Student: How does a small protein grip a surface where greasy helix faces and strands lie among charged side chains? The target is a CBS domain-containing protein from Pseudomonadota, and the binder is a 65-residue minibinder.

Target: MNELVRDWMTATVITVAPTTTIDEADDLMQSRGIRRLAVIEDNLLAGIVSQGDIRAAKATASADLGDFRHTPTVGAIMTPNPITIPESASVALAAKTMLQLKLSGLPVVNQAGEMRGILSESDLFRFIVELAKGQEHRNAASTVSRVA

Starting binder: MSIEEMTLKEKLDLAEELLEILRKALESGYSRSDFEEPKITEEDFEEAKKIVAKLKKLVEEEEAQ

Backbone model:
């Protein structure tokens, strides 16, 4: 039995709807100190929008004279079908994915594609600590036996 | 495979991969949290390095026997 992503992930995540405007998303990112948002529609992970995506879209909107009646939405500019990891996957597989693809966080989904949480570098730090606790406990017991 | 079932070598190999993720997050200015995660600090990274160094030493001792 492998250590599972669902047991190590952070289940509380700030998300937005596809209808959220880029101005609203930018304000949320700024106020929360985050650079990406998960876009959720009907509990499904629809996409990821980055601060860079929003800045680029704002620059384009400013340049297009007379065509826009309203601010674009995150649904219009998001990256669809983002890289995810199943909640039933091992932490080891998630780590390899993050390393290979140079990601600092992986959205975690169930089989239906519903967002369950995020696995990030802070979760992986906690996992390293737990790797050591298991070994320190075992080693401490062995040392006591030898002395006794 | 649970943590309790892993060999020392398996623990070290995984811990080294995780440490590389943490190093890249800290050094490159890569997002510390894309989705509202607490940032790791330089202190957290130094602690993780010490943990990996201890595991490496234990593996070396085991292999020398």
């Amino acid at each position: 039995m492998n250590e599972l992503v669902r047991d190590w992930m952070t289940a509380t995540v700030i998300t937005v709807a596809p209808t959220t405007t880029i101005d609203e998303a930018d304000d949320l990112m700024q106020s929360r100190g985050i650079r990406r948002l998960a876009v959720i529609e009907d509990n499904l992970l629809a996409g990821i929008v980055s601060q860079g995506d929003i800045r680029a879209a704002k620059a384009t909107a400013s340049a297009d004279l007379g065509d826009f009646r309203h601010t674009p939405t995150v649904g219009a500019i998001m990256t669809p079908n983002p890289i995810t990891i199943p909640e039933s996957a091992s932490v080891a597989l998630a780590a390899k994915t993050m390393l290979q693809l140079k990601l600092s966080g992986l959205p975690v989904v169930n089989q239906a594609g519903e967002m369950r949480g995020i696995l990030s570098e802070s979760d992986l730090f906690r996992f390293i600590v737990e790797l050591a606790k298991g070994q320190e406990h075992r080693n401490a017991a062995s040392t006591v036996s030898r002395v006794a | 495979m649970s943590i309790e079932e892993m060999t020392l070598k398996e623990k070290l190999d995984l811990a080294e991969e995780l440490l590389e993720i943490l190093r890249k997050a800290l050094e490159s200015g890569y997002s510390r949290s894309d989705f509202e995660e607490p940032k790791i600090t330089e202190e957290d990274f130094e602690e993780a390095k010490k943990i990996v160094a201890k595991l490496k030493k234990l593996v070396e001792e085991e292999e020398a026997q």

Tutor: It has to cover the nonpolar patches without stranding charges away from water. Here the binder lays two helices against the target's helices, while the loop between them reaches the strands. Every structure and binding effect we discuss is computed, not measured.

Student: The starting binder is our working design. Its L55, in the second helix, rests against target Q135. What does L55->F do?

Tutor: It is predicted to diminish binding. The ring reaches target A132 as well as Q135, but the binder repositions, and its L14 and E20 lose target F127 and L99. The extra bulk may disturb the fit elsewhere.

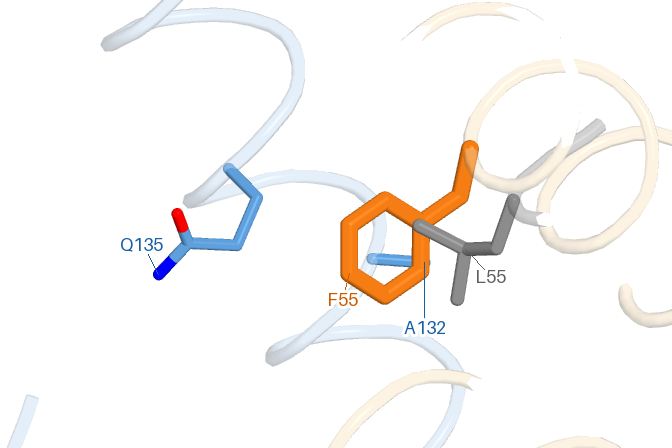
L55->F beside target A132 and Q135, with the old side chain gray, the new one orange and target residues blue. Each close-up shows one of several predicted models, with close polar atoms joined by dashes; the description keeps to bonds found in a majority of the models.

Student: And L55->E, replacing the same leucine beside Q135?

Tutor: A large predicted loss. The glutamate lies near target E136, and the binder settles differently. Repulsion between the acids, along with the lost nonpolar surface, is a likely cause.

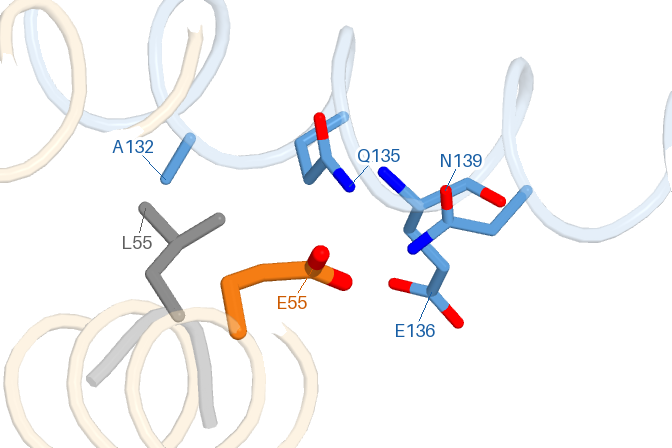
L55->E with target A132, Q135, E136 and N139, the old binder overlaid on the new pose.

Student: In the loop, binder E37 hydrogen-bonds to target S120 near D123, and I40 lies against target E121 and S122. What about E37->P + I40->P?

Tutor: Predicted binding falls sharply, and the mutant has no reliable placement on the target. Proline restricts the backbone and lacks an amide hydrogen, so the loop may lose its shape, though this pair cannot tell us which mutation matters.

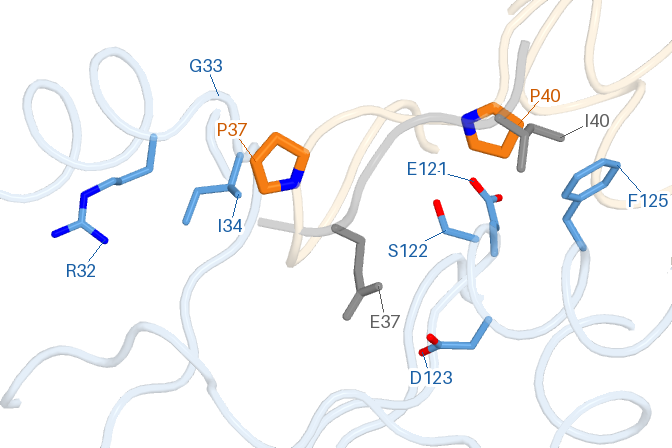
E37->P + I40->P near target E121, S122, D123 and F125.

Student: Binder E4 only grazes target R138, while I51 sits against target I128, V129 and A132. How does E4->R + I51->S fare?

Tutor: The pair is predicted to diminish binding. R4 finds no lasting partner, and S51 keeps only I128. A small polar residue probably covers that greasy patch poorly, but the arginine could contribute too.

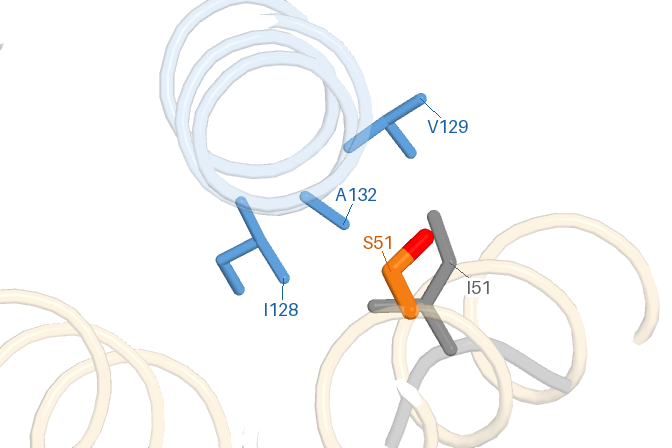
I51->S facing target I128, V129 and A132.

Student: Binder I3 contacts target E3, F127, E130 and L131, with a backbone hydrogen bond to E3, and L8 touches target Q135. What happens with I3->Q + L8->R?

Tutor: The result is a predicted loss. Q3 holds nothing consistently. R8 hydrogen-bonds to target Q135 and N139, but approaches the positive R138. Either the lost nonpolar anchor or that repulsion could outweigh the new bonds.

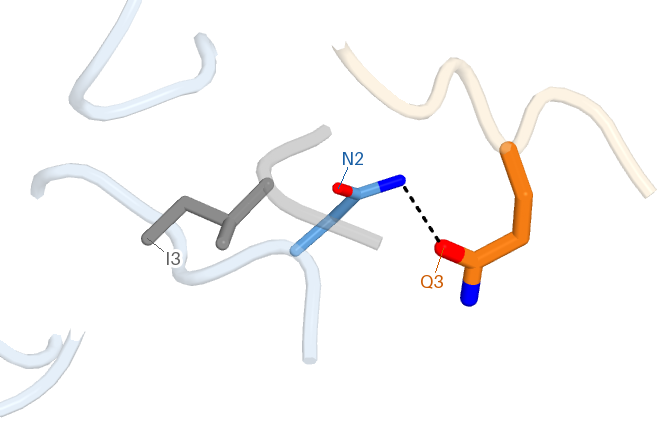
I3->Q near target N2, the old binder overlaid on the new pose.

Student: Binder L22 covers target E121 and F125, and E37 has its bond to S120. What of L22->N + E37->S?

Tutor: Binding is predicted to diminish. N22 retains only F125, S37 merely brushes target T10, S120 and S122, and the binder shifts. Both packing and a hydrogen bond are given up, and their costs cannot be separated.

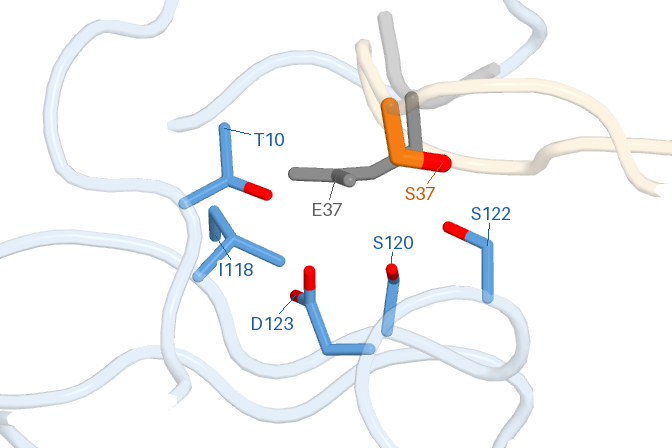
E37->S near target T10, S120, S122 and D123.

Student: Binder Y30, in the loop, makes only glancing contact with target R35. What does Y30->R do?

Tutor: It is predicted to boost binding, and this mutant becomes the working design. R30 itself just skims target S104. Nearby, binder D34 gains a backbone hydrogen bond with target R35, and E36 bonds to target S122. The benefit may be indirect, through a better-seated loop.

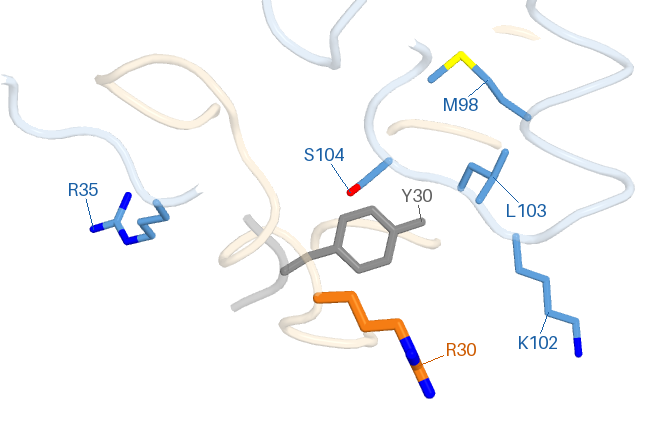
Y30->R near target R35, K102, L103 and S104.

Student: With R30 in place, what about I40->P alone, where the isoleucine meets target E121 and S122?

Tutor: That brings a large predicted loss. P40 keeps only E121, and although the backbone of binder P38 now bonds to target S122, E36 loses its bond to target S120. Proline seems to misshape the loop here, which could also account for the earlier double proline.

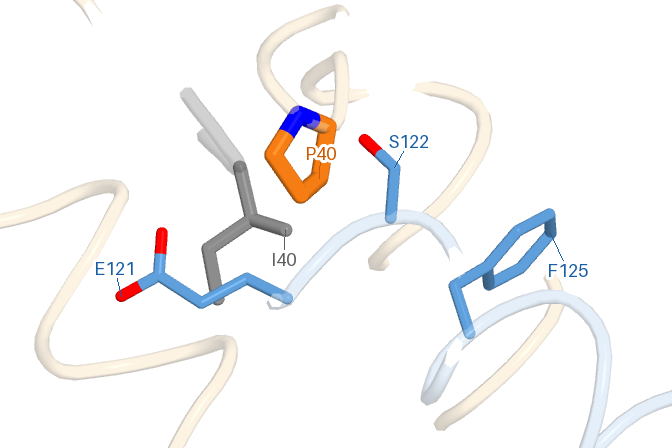
I40->P beside target E121, S122 and F125.

Student: Binder L18 nestles among target L124, F127 and I128, and E36 hydrogen-bonds to target S120 and S122, close to the acidic D123. How about L18->F + E36->R?

Tutor: Predicted binding is essentially unchanged, so the working design stays. F18 additionally reaches target V91 and A95, while R36 forms a salt bridge with D123 and bonds to target T10 and S120. The new contacts bring no net benefit, or the mutations offset each other.

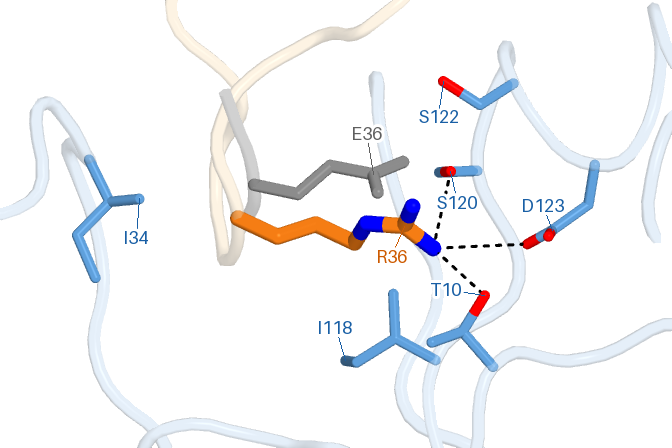
E36->R near target T10, S120, S122 and D123.

Student: Then E36->M + A48->P, replacing that serine-bonding glutamate and an alanine against target F125 and I128?

Tutor: There is no appreciable predicted change. M36 hardly reaches target R35, P48 adds target V129 to the alanine's partners, and the binder moves. Proline usually strains a helix, but rearranged packing may compensate here.

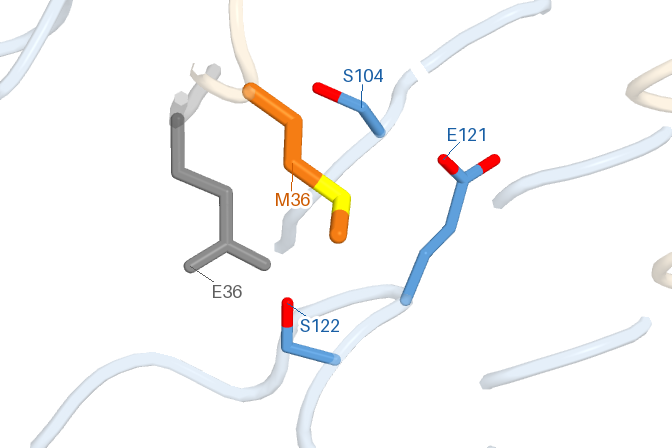
E36->M with target S104, E121 and S122, the old binder overlaid on the new pose.

Student: Binder D34 makes backbone hydrogen bonds with target R35 and R36. What if D34->Y + E36->M changes it along with that same glutamate?

Tutor: Again, predicted binding holds level. The binder adopts a different position, with Y34 against target T79, P82, I83 and L103, bonding to the I83 backbone, and M36 against target S50 and G52. The loop apparently trades one set of contacts for a comparable one.

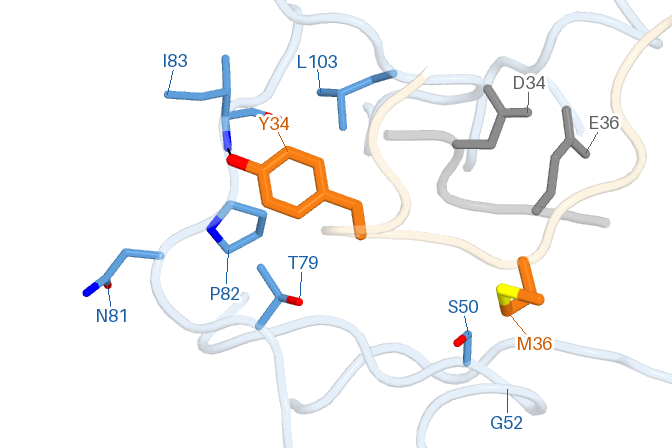
D34->Y + E36->M with target S50, G52, P82, I83 and L103, the old binder overlaid on the new pose.

Student: And E36->K by itself, at the position bonded to S120 and S122?

Tutor: This mutant is predicted to diminish binding. Yet K36 keeps both serine bonds, adds one to target T10 and forms a salt bridge with D123. The contacts do not explain the loss, a reminder that pairing opposite charges guarantees nothing.

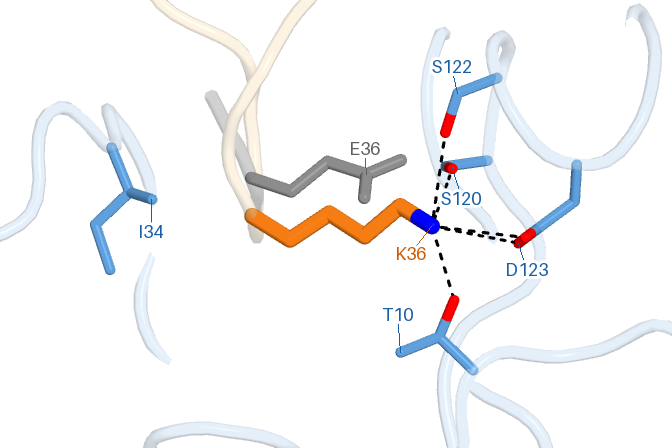
E36->K near target T10, S120, S122 and D123.

Student: Binder F35 lies on target R36, L37, I48 and I118, and L18 on target L124, F127 and I128. What does L18->I + F35->W do?

Tutor: It gives a large predicted gain and is carried forward as the working design. I18 keeps the leucine's partners, while W35 keeps the phenylalanine's and adds target A38. Binder R32 gains hydrogen bonds to the backbone of target M29 and I34, although E36 loses its serine bonds. The larger ring may fill the site on the strands better, but neither mutation appears alone, so the credit belongs to the pair.

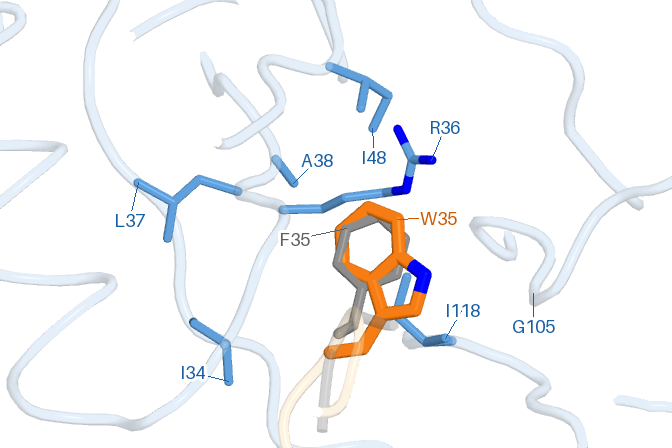
F35->W among target R36, L37, A38, I48 and I118.

Student: Binder M6 has no persistent partner. Binder R32 makes those new bonds and contacts target G33 and R35, near the positive R55. What about M6->F + R32->K?

Tutor: Predicted binding stays about where it is, and neither mutation is kept. F6 touches target E3. K32 remains against G33 and R35 but loses the hydrogen bonds and the proximity to R55. Those bonds may be dispensable, or balanced by the other changes.

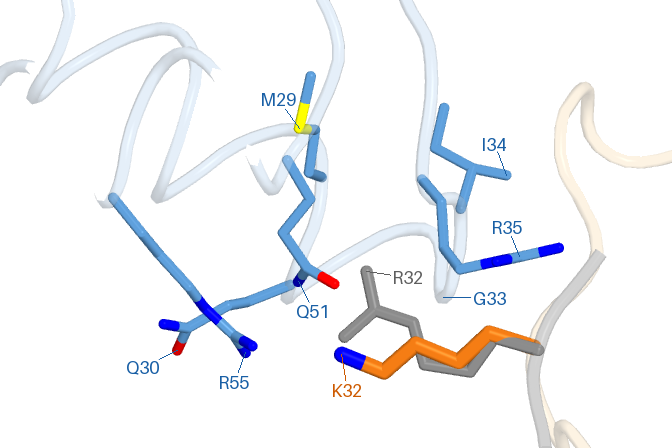
R32->K near target M29, G33, I34, R35 and R55.

Student: Binder M1 scarcely meets target E3, and L55 now rests on target L131. How does M1->S + L55->F turn out?

Tutor: It is neutral in the prediction. S1 is as marginal as the methionine, and F55 spans target L131, A132 and Q135. Since L55->F alone is a predicted loss in the starting binder, its effect probably depends on the surrounding sequence.

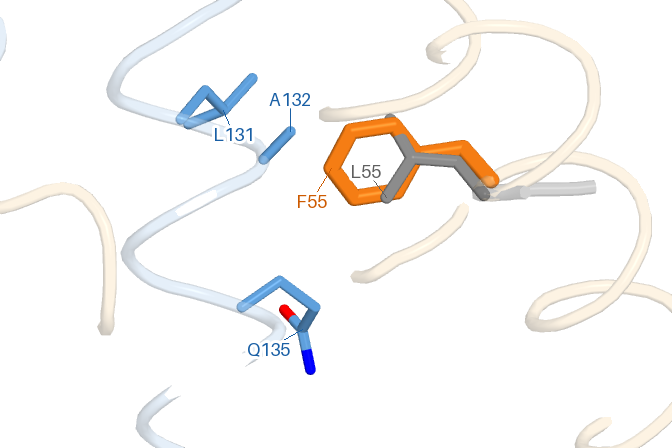
L55->F against target L131, A132 and Q135.

Student: Neither E10 nor L26 in the binder's first helix stays in contact with the target. What comes of E10->R + L26->V?

Tutor: No real predicted gain or loss. R10 forms a salt bridge with target E3, and V26 remains unengaged. A bridge at the edge of the interface, likely exposed to water, may be worth little.

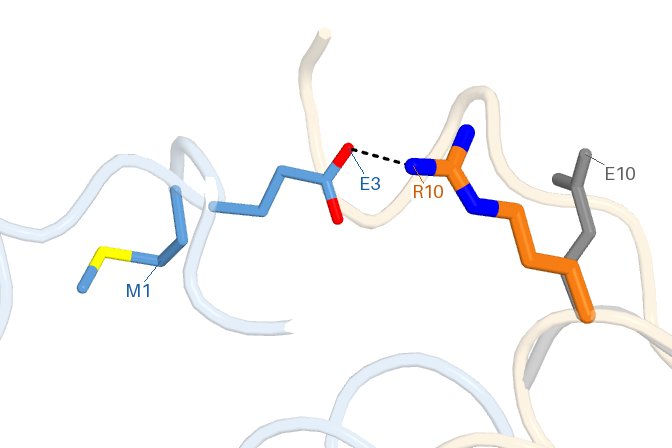
E10->R near target M1 and E3.

Student: Binder I18 contacts target L124, F127 and I128, and I21 contacts target A95, M98, L99, E121 and L124. What about I18->R + I21->V?

Tutor: The predicted loss is large, with no trustworthy bound arrangement to inspect. Burying a charge in that nonpolar patch is the likelier problem, though the shorter valine could also leave a gap.

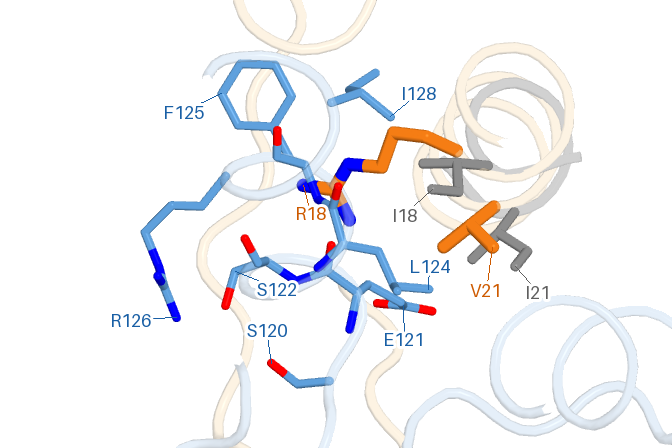
I18->R + I21->V near target E121, L124, F125 and I128, the mutant overlaid on the earlier design's pose.

Student: Binder K24 only brushes target L99. What does K24->R do?

Tutor: It leaves predicted binding much the same. R24 hydrogen-bonds to the L99 backbone, but a peripheral bond may simply replace one with water. The working design is unchanged.

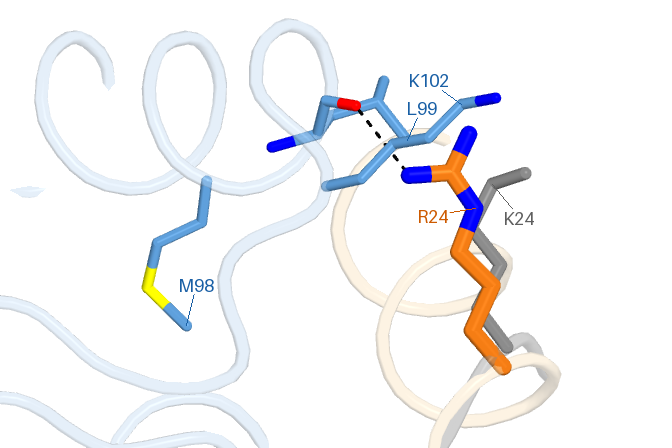
K24->R near target M98, L99 and K102.

Student: Which design is best overall?

Tutor: The one carrying L18->I + Y30->R + F35->W. It shows a large predicted gain over the start, and its interface is modelled with confidence.

Final binder: MSIEEMTLKEKLDLAEEILEILRKALESGRSRSDWEEPKITEEDFEEAKKIVAKLKKLVEEEEAQ

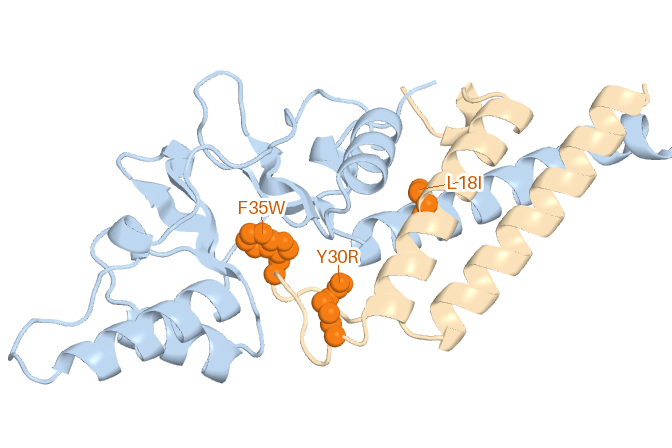
The final complex, with the target pale blue, the binder pale orange and side chains that differ from the start as orange spheres.

Student: So what does this target want from a binder?

Tutor: The predictions favor nonpolar side chains against its helices: binder I18 and I21 over the patch formed by target A95, M98, L99, L124, F127 and I128, supported by I3, L22 and I51. Most of that evidence comes from paired mutations.

In the binder's loop, they favor a large aromatic at 35, tryptophan when accompanied by I18, against target L37, A38, I48 and I118. They also favor arginine at 30, which in the final model forms a salt bridge with target E121, and isoleucine over proline at 40. Binder D34 supplies backbone hydrogen bonds to target R35 and R36, though the loop tolerates another arrangement.

They argue against proline at binder position 40, glutamate at 55 beside target E136, lysine at 36, and charged or polar replacements in the nonpolar core. Extra salt bridges and hydrogen bonds at the rim bring little predicted benefit, so the priority is close nonpolar packing and a well-seated loop.